Student: The target is a DUF1471 domain-containing protein from Serratia: MKATKYLLALLAFTSFSSLAAIEITREEAAKHTEIGPVTISQDGDDTVGIDHARLSKAVDEKGGKYYVIIGREGKTTFETINAIAYK

The starting design is a 92-residue minibinder: SEKALLKLLKSEEGFDLLKDAFKIAIKEPESTLFIAVNAILNQADDILGKESGEDLGFTEFNKELDKDISVDEKVTKADNYLERVRDKVASQ

The two are predicted to dock like this:
């Protein structure tokens, strides 16, 4: 009962109907169907952490709703971020 | 929107709501609230990282939640992460 109230309040902030794919834990991902790998490239000088917006777009294009980051490779100016998409 | 998210994080009432929601999401077997909290934190990490040039470490925090640790430890790690988020928002 309390969880529903918190869910409704939080969804008002996220604009529920337009949510892009999001990063979740491996434990949560296990409850969903894996659809395959997704890879993006980012400029480490311009992107301090993970470029979630770019990843979300790539996952959305595959029809996914969630993803898990499995690795980062490369040098500061050219990083490759590897993820697995789920639906 | 980004502005609505930042207003949530800057207000005491909004931040307390987020903390309470996260504690319930960690203890709750049902995942829907956890996913909603993750969506908010995904956006916060991206916005604050780009504006401040400092990574909040959401991906690393997520990996810690995957470890075989107690629910109480997960709640403690979540509280610590949220304190870092609040500290970063306050420095903006």
């Amino acid at each position: 009962m309390k969880a529903t109230k918190y869910l409704l309040a939080l969804l008002a902030f996220t604009s529920f109907s337009s949510l892009a794919a999001i990063e979740i834990t491996r434990e949560e991902a296990a409850k969903h169907t894996e659809i395959g790998p997704v890879t993006i490239s980012q400029d480490g000088d311009d992107t301090v952490g993970i470029d979630h917006a770019r990843l979300s777009k790539a996952v959305d294009e595959k029809g996914g709703k969630y993803y898990v980051i499995i690795g980062r490779e490369g040098k500061t100016t050219f990083e490759t971020i590897n993820a697995i998409a789920y639906k | 929107s980004e502005k609505a998210l930042l207003k949530l994080l800057k207000s005491e009432e909004g931040f307390d709501l987020l903390k309470d929601a996260f504690k319930i999401a960690i203890k709750e077997p049902e995942s829907t609230l956890f996913i909603a909290v993750n969506a908010i934190l995904n956006q916060a990490d991206d916005i604050l990282g780009k504006e401040s040039g400092e990574d909040l470490g959401f991906t690393e925090f997520n990996k810690e939640l995957d470890k075989d640790i107690s629910v109480d430890e997960k709640v403690t790690k979540a509280d610590n992460y949220l304190e870092r988020v609040r500290d970063k928002v306050a420095s903006q």

Where do they meet?

Tutor: Every structure and outcome here is a computed prediction, not a measurement. The binder's first three helices gather around a hydrophobic target helix bearing Y6, L10 and F13. Binder helices 3 to 5 meet a more polar target stretch from I22 to K31, and a binder loop lies beside the target loop around G49. Each trial mutates the binder and is compared with the working design, the best so far.

Student: Take L8→K + T59→S. L8, in helix 1, rests on target F13. T59, in helix 4, hydrogen-bonds to target E23 and touches I69. What's the predicted effect on binding?

Tutor: Negative, so the start remains the working design. No reliable pose emerges. Lysine may suit the aromatic surface poorly, and serine lacks threonine's methyl group, but either could be responsible.

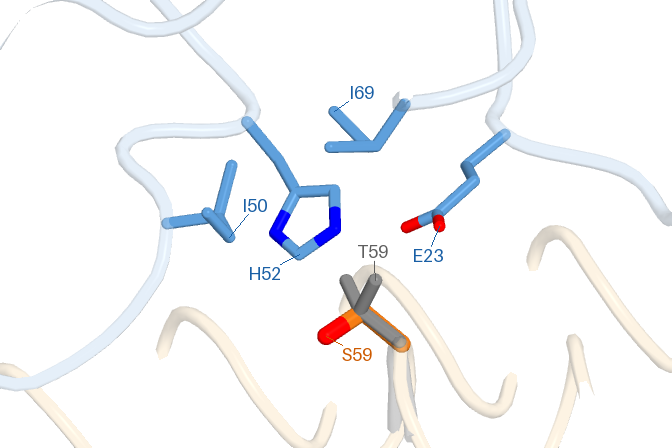
T59→S laid onto the earlier pose, with the old side chain gray, the new one orange, and target E23, I50, H52 and I69 blue. Dashes in these pictures mark polar contacts in a single prediction; the text follows the consensus of the predictions, so the two can differ.

Student: S31, in helix 3, hydrogen-bonds to target E28 and K31. Is predicted binding diminished in the S31→E variant?

Tutor: No; it is enhanced, and this becomes the working design. E31 hydrogen-bonds to target H32 and lies against target E28, while binder D45 gains a bond to target H52. These gains may outweigh the repulsion between the glutamates.

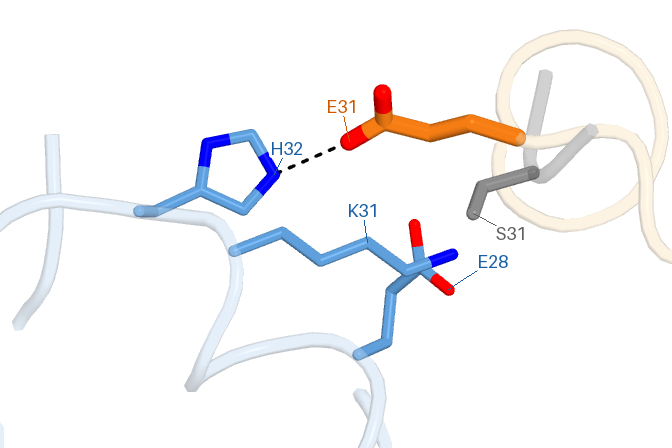
S31→E beside target E28, K31 and H32.

Student: E31→S + E54→V changes that glutamate and a loop residue that grazes target V48. Estimate whether the pair improves, impairs, or maintains binding.

Tutor: Likely maintains, so the working design keeps E31 and E54. S31 recovers its bonds to target E28 and K31. V54 still only grazes target V48, though binder D55 shifts onto that residue. Since serine alone ranks below glutamate, valine may be compensating.

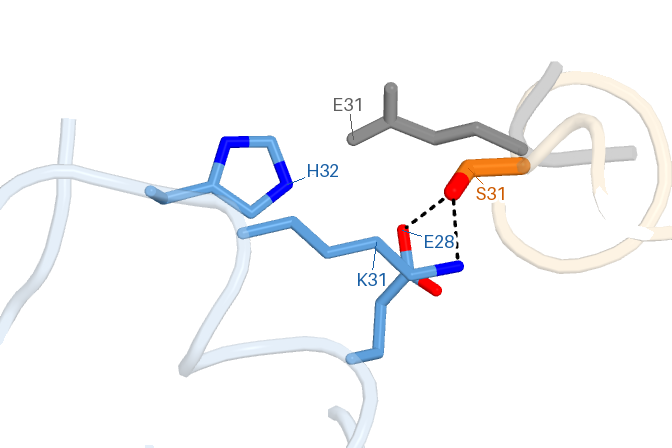
E31→S beside target E28, K31 and H32.

Student: Now E31→S + D45→E + E54→V, which also changes the helix 3 aspartate bonded to target H52. What's the expected effect on binding?

Tutor: Positive, and all three mutations carry forward. E45 keeps the hydrogen bond and also packs against target H52, despite nearing the like-charged target E23. Binder K50 gains a salt bridge with target D51. Only D45→E separates this from the previous trial, so it earns the credit in this setting, probably through its longer reach.

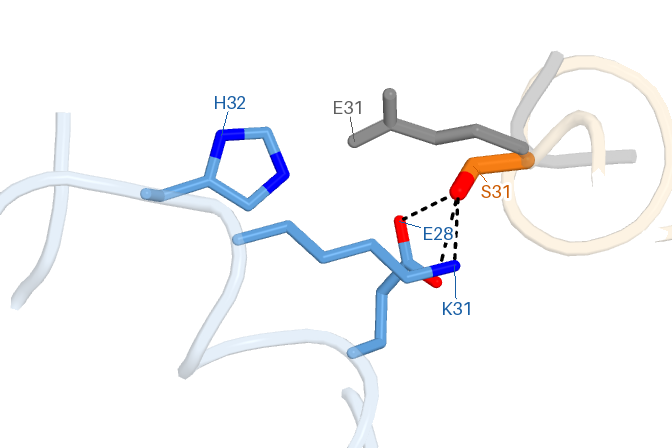
E31→S with target E28, K31 and H32.

Student: L8 now touches target F13 and F16, and L17, in helix 2, touches target Y6 and A9. Is modelled binding diminished with L8→A + L17→A?

Tutor: Yes, diminished, so both leucines stay. A8 reaches only target F13, A17 meets target A3 and Y6, and binder D20 and A21 lose target Y6. The smaller side chains seem to cradle the target helix less well.

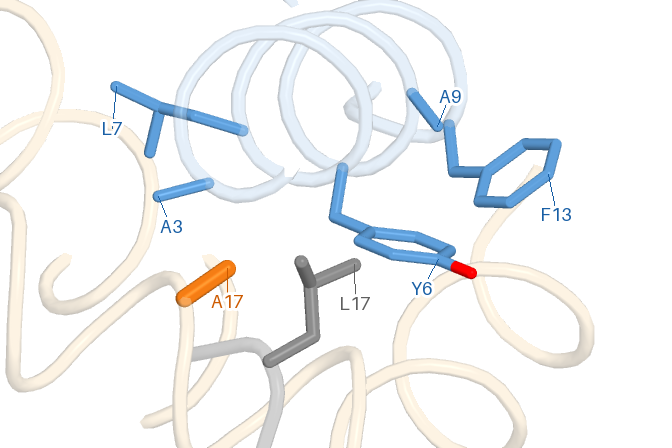
L17→A among target A3, Y6, L7, A9 and F13.

Student: L18, in helix 2, brushes target L10, and loop residue D55 rests on target V48. Estimate whether L18→M + D55→L improves, impairs, or maintains binding.

Tutor: Likely impairs, and neither is kept. L55 covers target V48 and G49, but M18 has no lasting contact, and other binder residues lose packing against target K2, A3 and L10. A looser fit around that helix may be the cost.

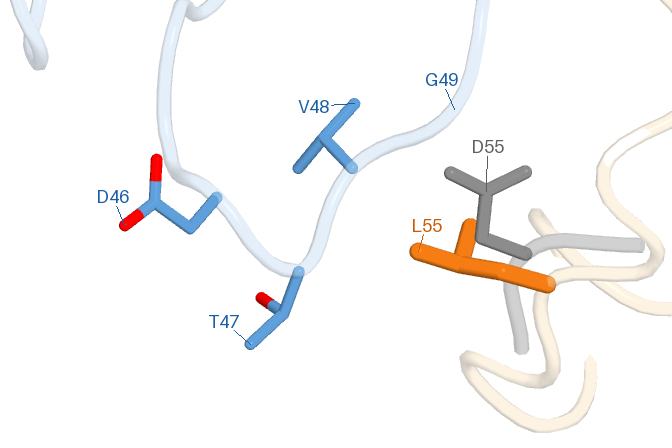
D55→L beside target D46, T47, V48 and G49.

Student: L5, in helix 1, touches target F13, and T59 still meets target E23 and I69. What's the predicted effect of L5→F + T59→S?

Tutor: Positive, making this the working design. F5 spans target F13 and F16, and binder Q43 gains a hydrogen bond to the backbone of target S18. S59 keeps its bond to target E23 but loses the packing. Aromatic contact is a plausible reason, though this trial alone cannot separate the mutations.

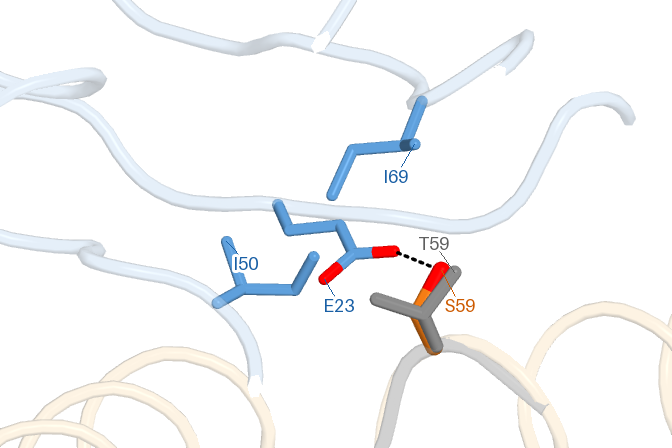
T59→S near target E23, I50 and I69.

Student: F5→L alone replaces the ring lying against target F13 and F16. Is computed binding diminished?

Tutor: Yes, greatly, so F5 stays. Leucine reaches only target F13, binder A4 loses target F16, and binder Q43 loses target S17 and S18. This isolates position 5, where the broader ring probably holds the end of the target helix in place.

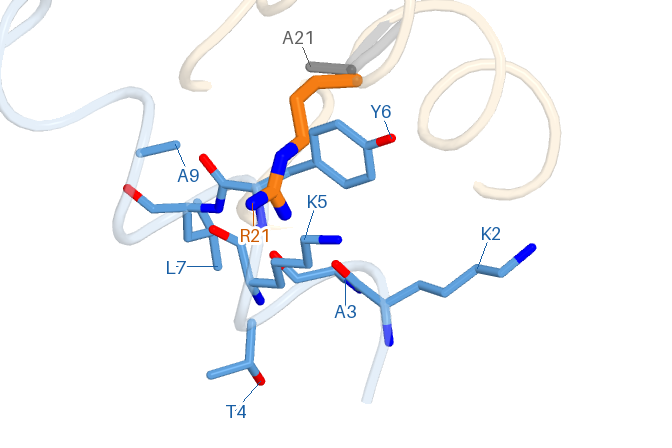
A21→R laid onto the earlier pose, near target A3, Y6, L7 and A9.

Student: The A21→R + K63→E trial comes just before that reversion, from the same working design. A21, in helix 2, nestles against target Y6 and L10, while K63, in helix 4, skims target I69. Would you expect it to improve, impair, or maintain binding?

Tutor: Likely impairs, by a wide margin, and it is set aside. There is no dependable pose to inspect. Arginine is probably too bulky and charged for alanine's hydrophobic niche, but the charge reversal at 63 may contribute. The working design thus retains A21 and K63 along with F5.

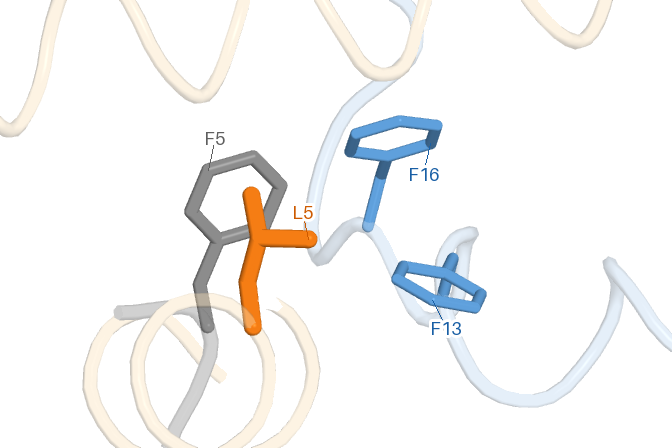
F5→L beside target F13 and F16.

Student: Consider D16→K + G49→A + F58→V. D16, in helix 2, has no stable target contact. Binder G49, in helix 3, shares a backbone hydrogen bond with target V48, and F58, in helix 4, rests on target E23. What's the modelled effect?

Tutor: Negative, so none carries forward. A49 touches target G49 instead of making that bond, V58 scarcely reaches target E23, and K16 stays out of contact. Binder N62 also loses its bond to the backbone of target I24. Alanine's methyl group may hinder a close backbone approach, though its share is uncertain.

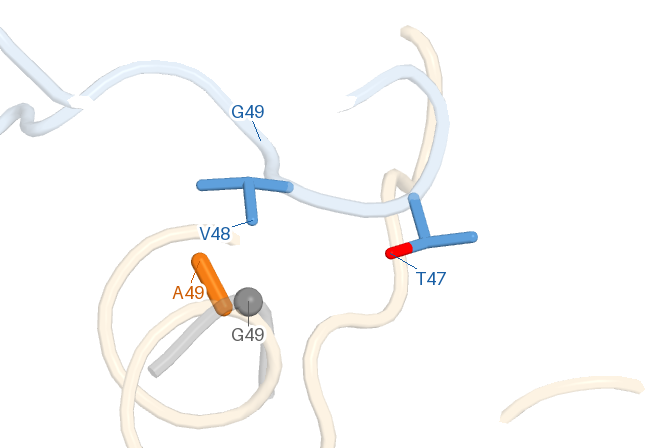
Binder G49→A beside target T47, V48 and G49.

Student: L18 now touches target F13, S59 bonds to target E23, and K74, in helix 5, forms a salt bridge with target E27. Is predicted binding diminished with L18→S + S59→E + K74→Q?

Tutor: Yes, sharply, and the working design stands. The variant cannot be placed with confidence. Each mutation has a possible cost: less hydrophobic surface, an acid facing an acid, and the loss of a charge pair.

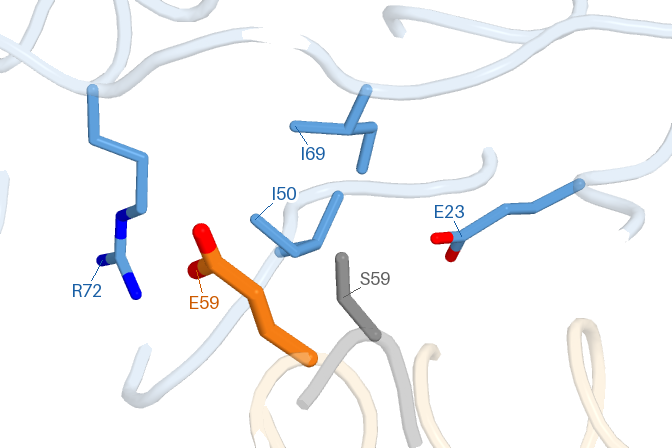
S59→E laid onto the earlier pose, near target E23, I50, I69 and R72.

Student: L33, in helix 3, contacts target A3, Y6 and L7. N62, in helix 4, bonds to the backbone of target I24 and touches T25. Estimate what L33→V + N62→V does to binding.

Tutor: Likely impairs it severely, so both are dropped. V33 retains only target A3. V62 touches target E23 and T25, but its side chain cannot hydrogen-bond. Valine seems too short at one position and too nonpolar at the other, though either effect could dominate.

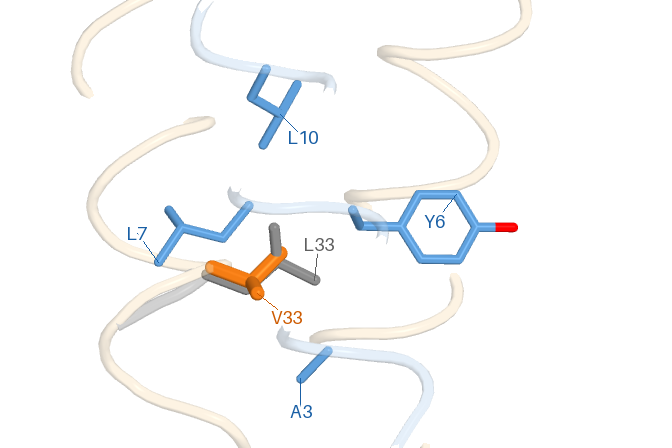
L33→V among target A3, Y6, L7 and L10.

Student: Binder E28, in a loop, touches target A3, and binder G49 has its backbone bond to target V48. What's the expected effect of E28→L + G49→F?

Tutor: Strongly negative, leaving the working design unchanged. Without a trustworthy pose, the contacts cannot explain it. A large ring in place of glycine might crowd the target loop, consistent with the earlier trial containing alanine there.

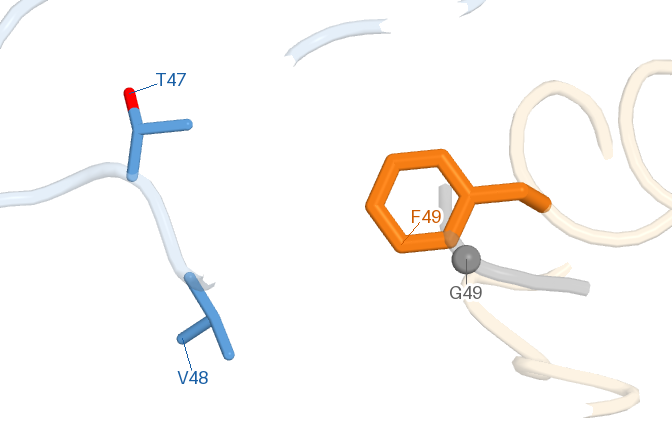
Binder G49→F beside target T47 and V48.

Student: S31 bonds to target E28 and K31, A39 in helix 3 touches target I22, and D55 touches target V48. Is computed binding diminished with S31→N + A39→I + D55→P?

Tutor: Yes, diminished, and none is adopted. I39 adds target T14, and P55 adds target T47 and G49. However, N31 loses serine's hydrogen bonds, and binder N42 and E45 lose theirs to target H52. The extra packing apparently fails to repay those losses.

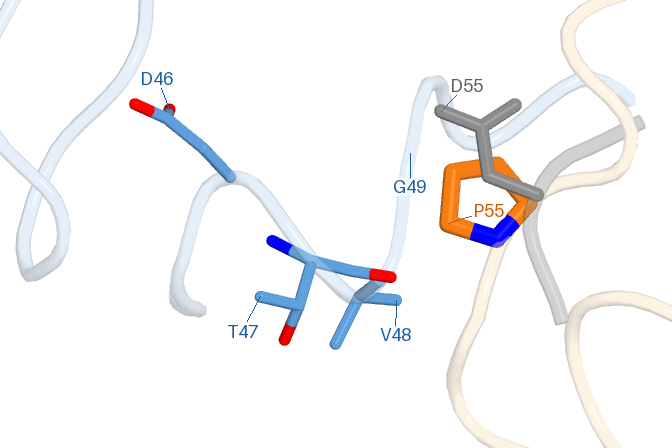
D55→P beside target D46, T47, V48 and G49.

Student: L8 lies against target A12 and F13, and D55 against target V48. Estimate whether L8→K + D55→N improves, impairs, or maintains binding.

Tutor: Likely impairs, and heavily, so L8 and D55 stay. N55 gains packing and a bond to the backbone of target T47. K8 keeps only target F13, while binder A4 and F5 lose target F16. A charge may disrupt this hydrophobic cluster, although lysine is never tried alone.

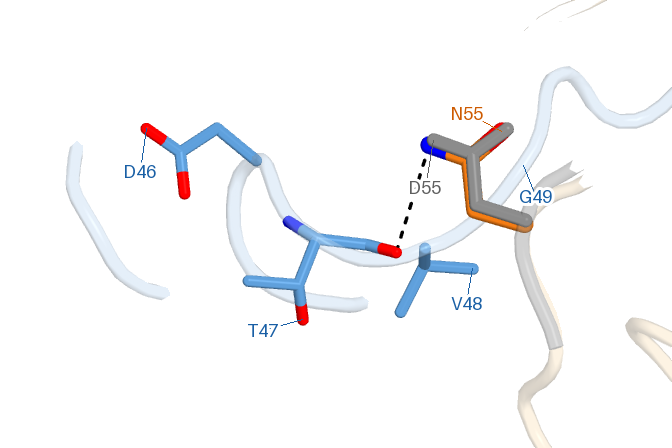
D55→N beside target D46, T47, V48 and G49.

Student: L17 contacts target Y6, A9 and L10, and loop residue G53 just brushes target V48. What's the predicted effect of L17→Y + G53→Q?

Tutor: Very negative, and the working design holds. Y17 keeps target Y6 and A9 but loses L10, Q53 only grazes target T47, and binder N42 loses target I22. Tyrosine may fit poorly, or the loop may need glycine's flexibility. These small contact changes don't fully explain so large a drop.

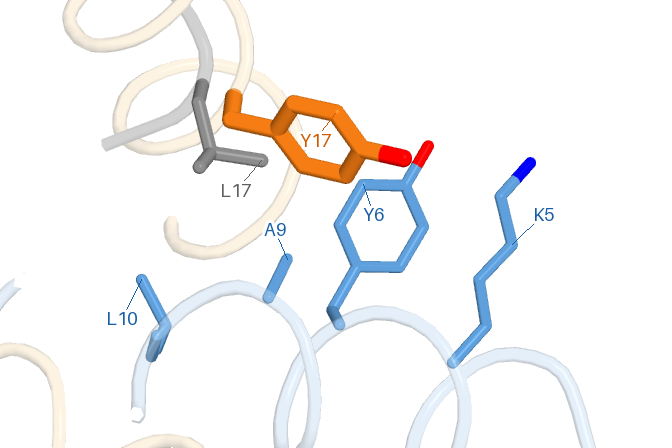
L17→Y among target K5, Y6, A9 and L10.

Student: F58 rests on target E23, and S59 hydrogen-bonds to it. Is modelled binding diminished with F58→V + S59→T?

Tutor: No; it is enhanced, and both carry forward. T59 keeps the bond and regains target I69, while V58 hardly touches target E23. Binder N42 and N62 lose some contacts. Threonine's methyl group may supply useful packing, but neither mutation is isolated.

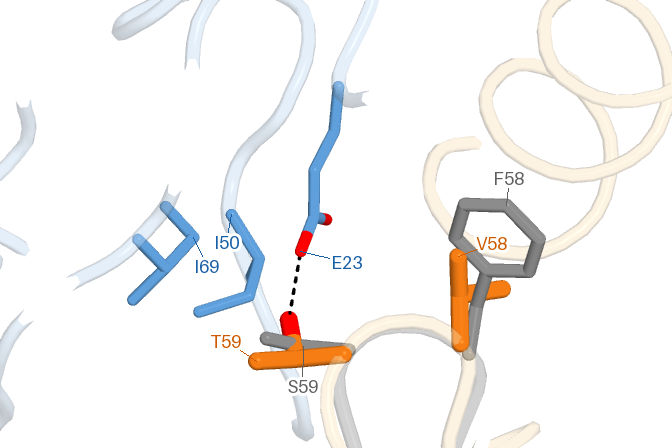
F58→V + S59→T near target E23, I50 and I69.

Student: Which design is best overall?

Tutor: That one, predicted to be far better than the start. It carries L5→F + D45→E + E54→V + F58→V: SEKAFLKLLKSEEGFDLLKDAFKIAIKEPESTLFIAVNAILNQAEDILGKESGVDLGVTEFNKELDKDISVDEKVTKADNYLERVRDKVASQ

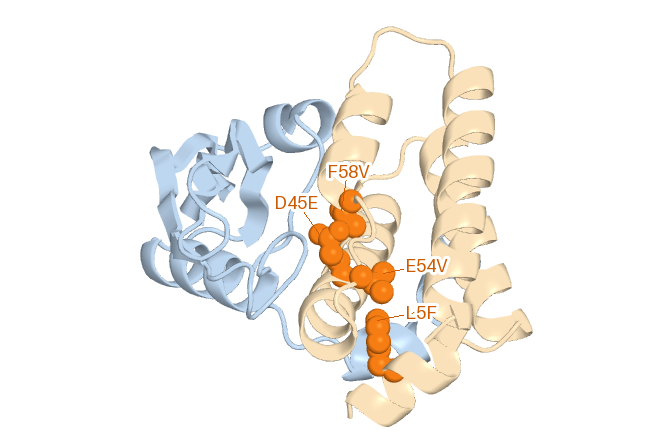
The whole final complex, with the target pale blue, the binder pale orange, and side chains that differ from the start as orange spheres.

Student: What does this target want from a binder?

Tutor: The predictions favor a close hydrophobic fit around the target's first helix. That means an aromatic ring at binder position 5 against target F13 and F16, leucines at 8, 17 and 33, and a small alanine at 21.

On the polar side, they favor binder E45 reaching target H52, T59 bridging target E23 and I69, and lysines at 50 and 74 paired with target D51 and E27. Binder position 31 accepts serine or glutamate, both of which hydrogen-bond, and glycine at 49 appears to let the backbones meet.

The evidence is clearest for F5 and E45, since most other mutations come in groups. The predictions discourage charging or shrinking the hydrophobic positions, adding bulk at 21 or 49, and chasing loop contacts at 55 while losing contacts elsewhere.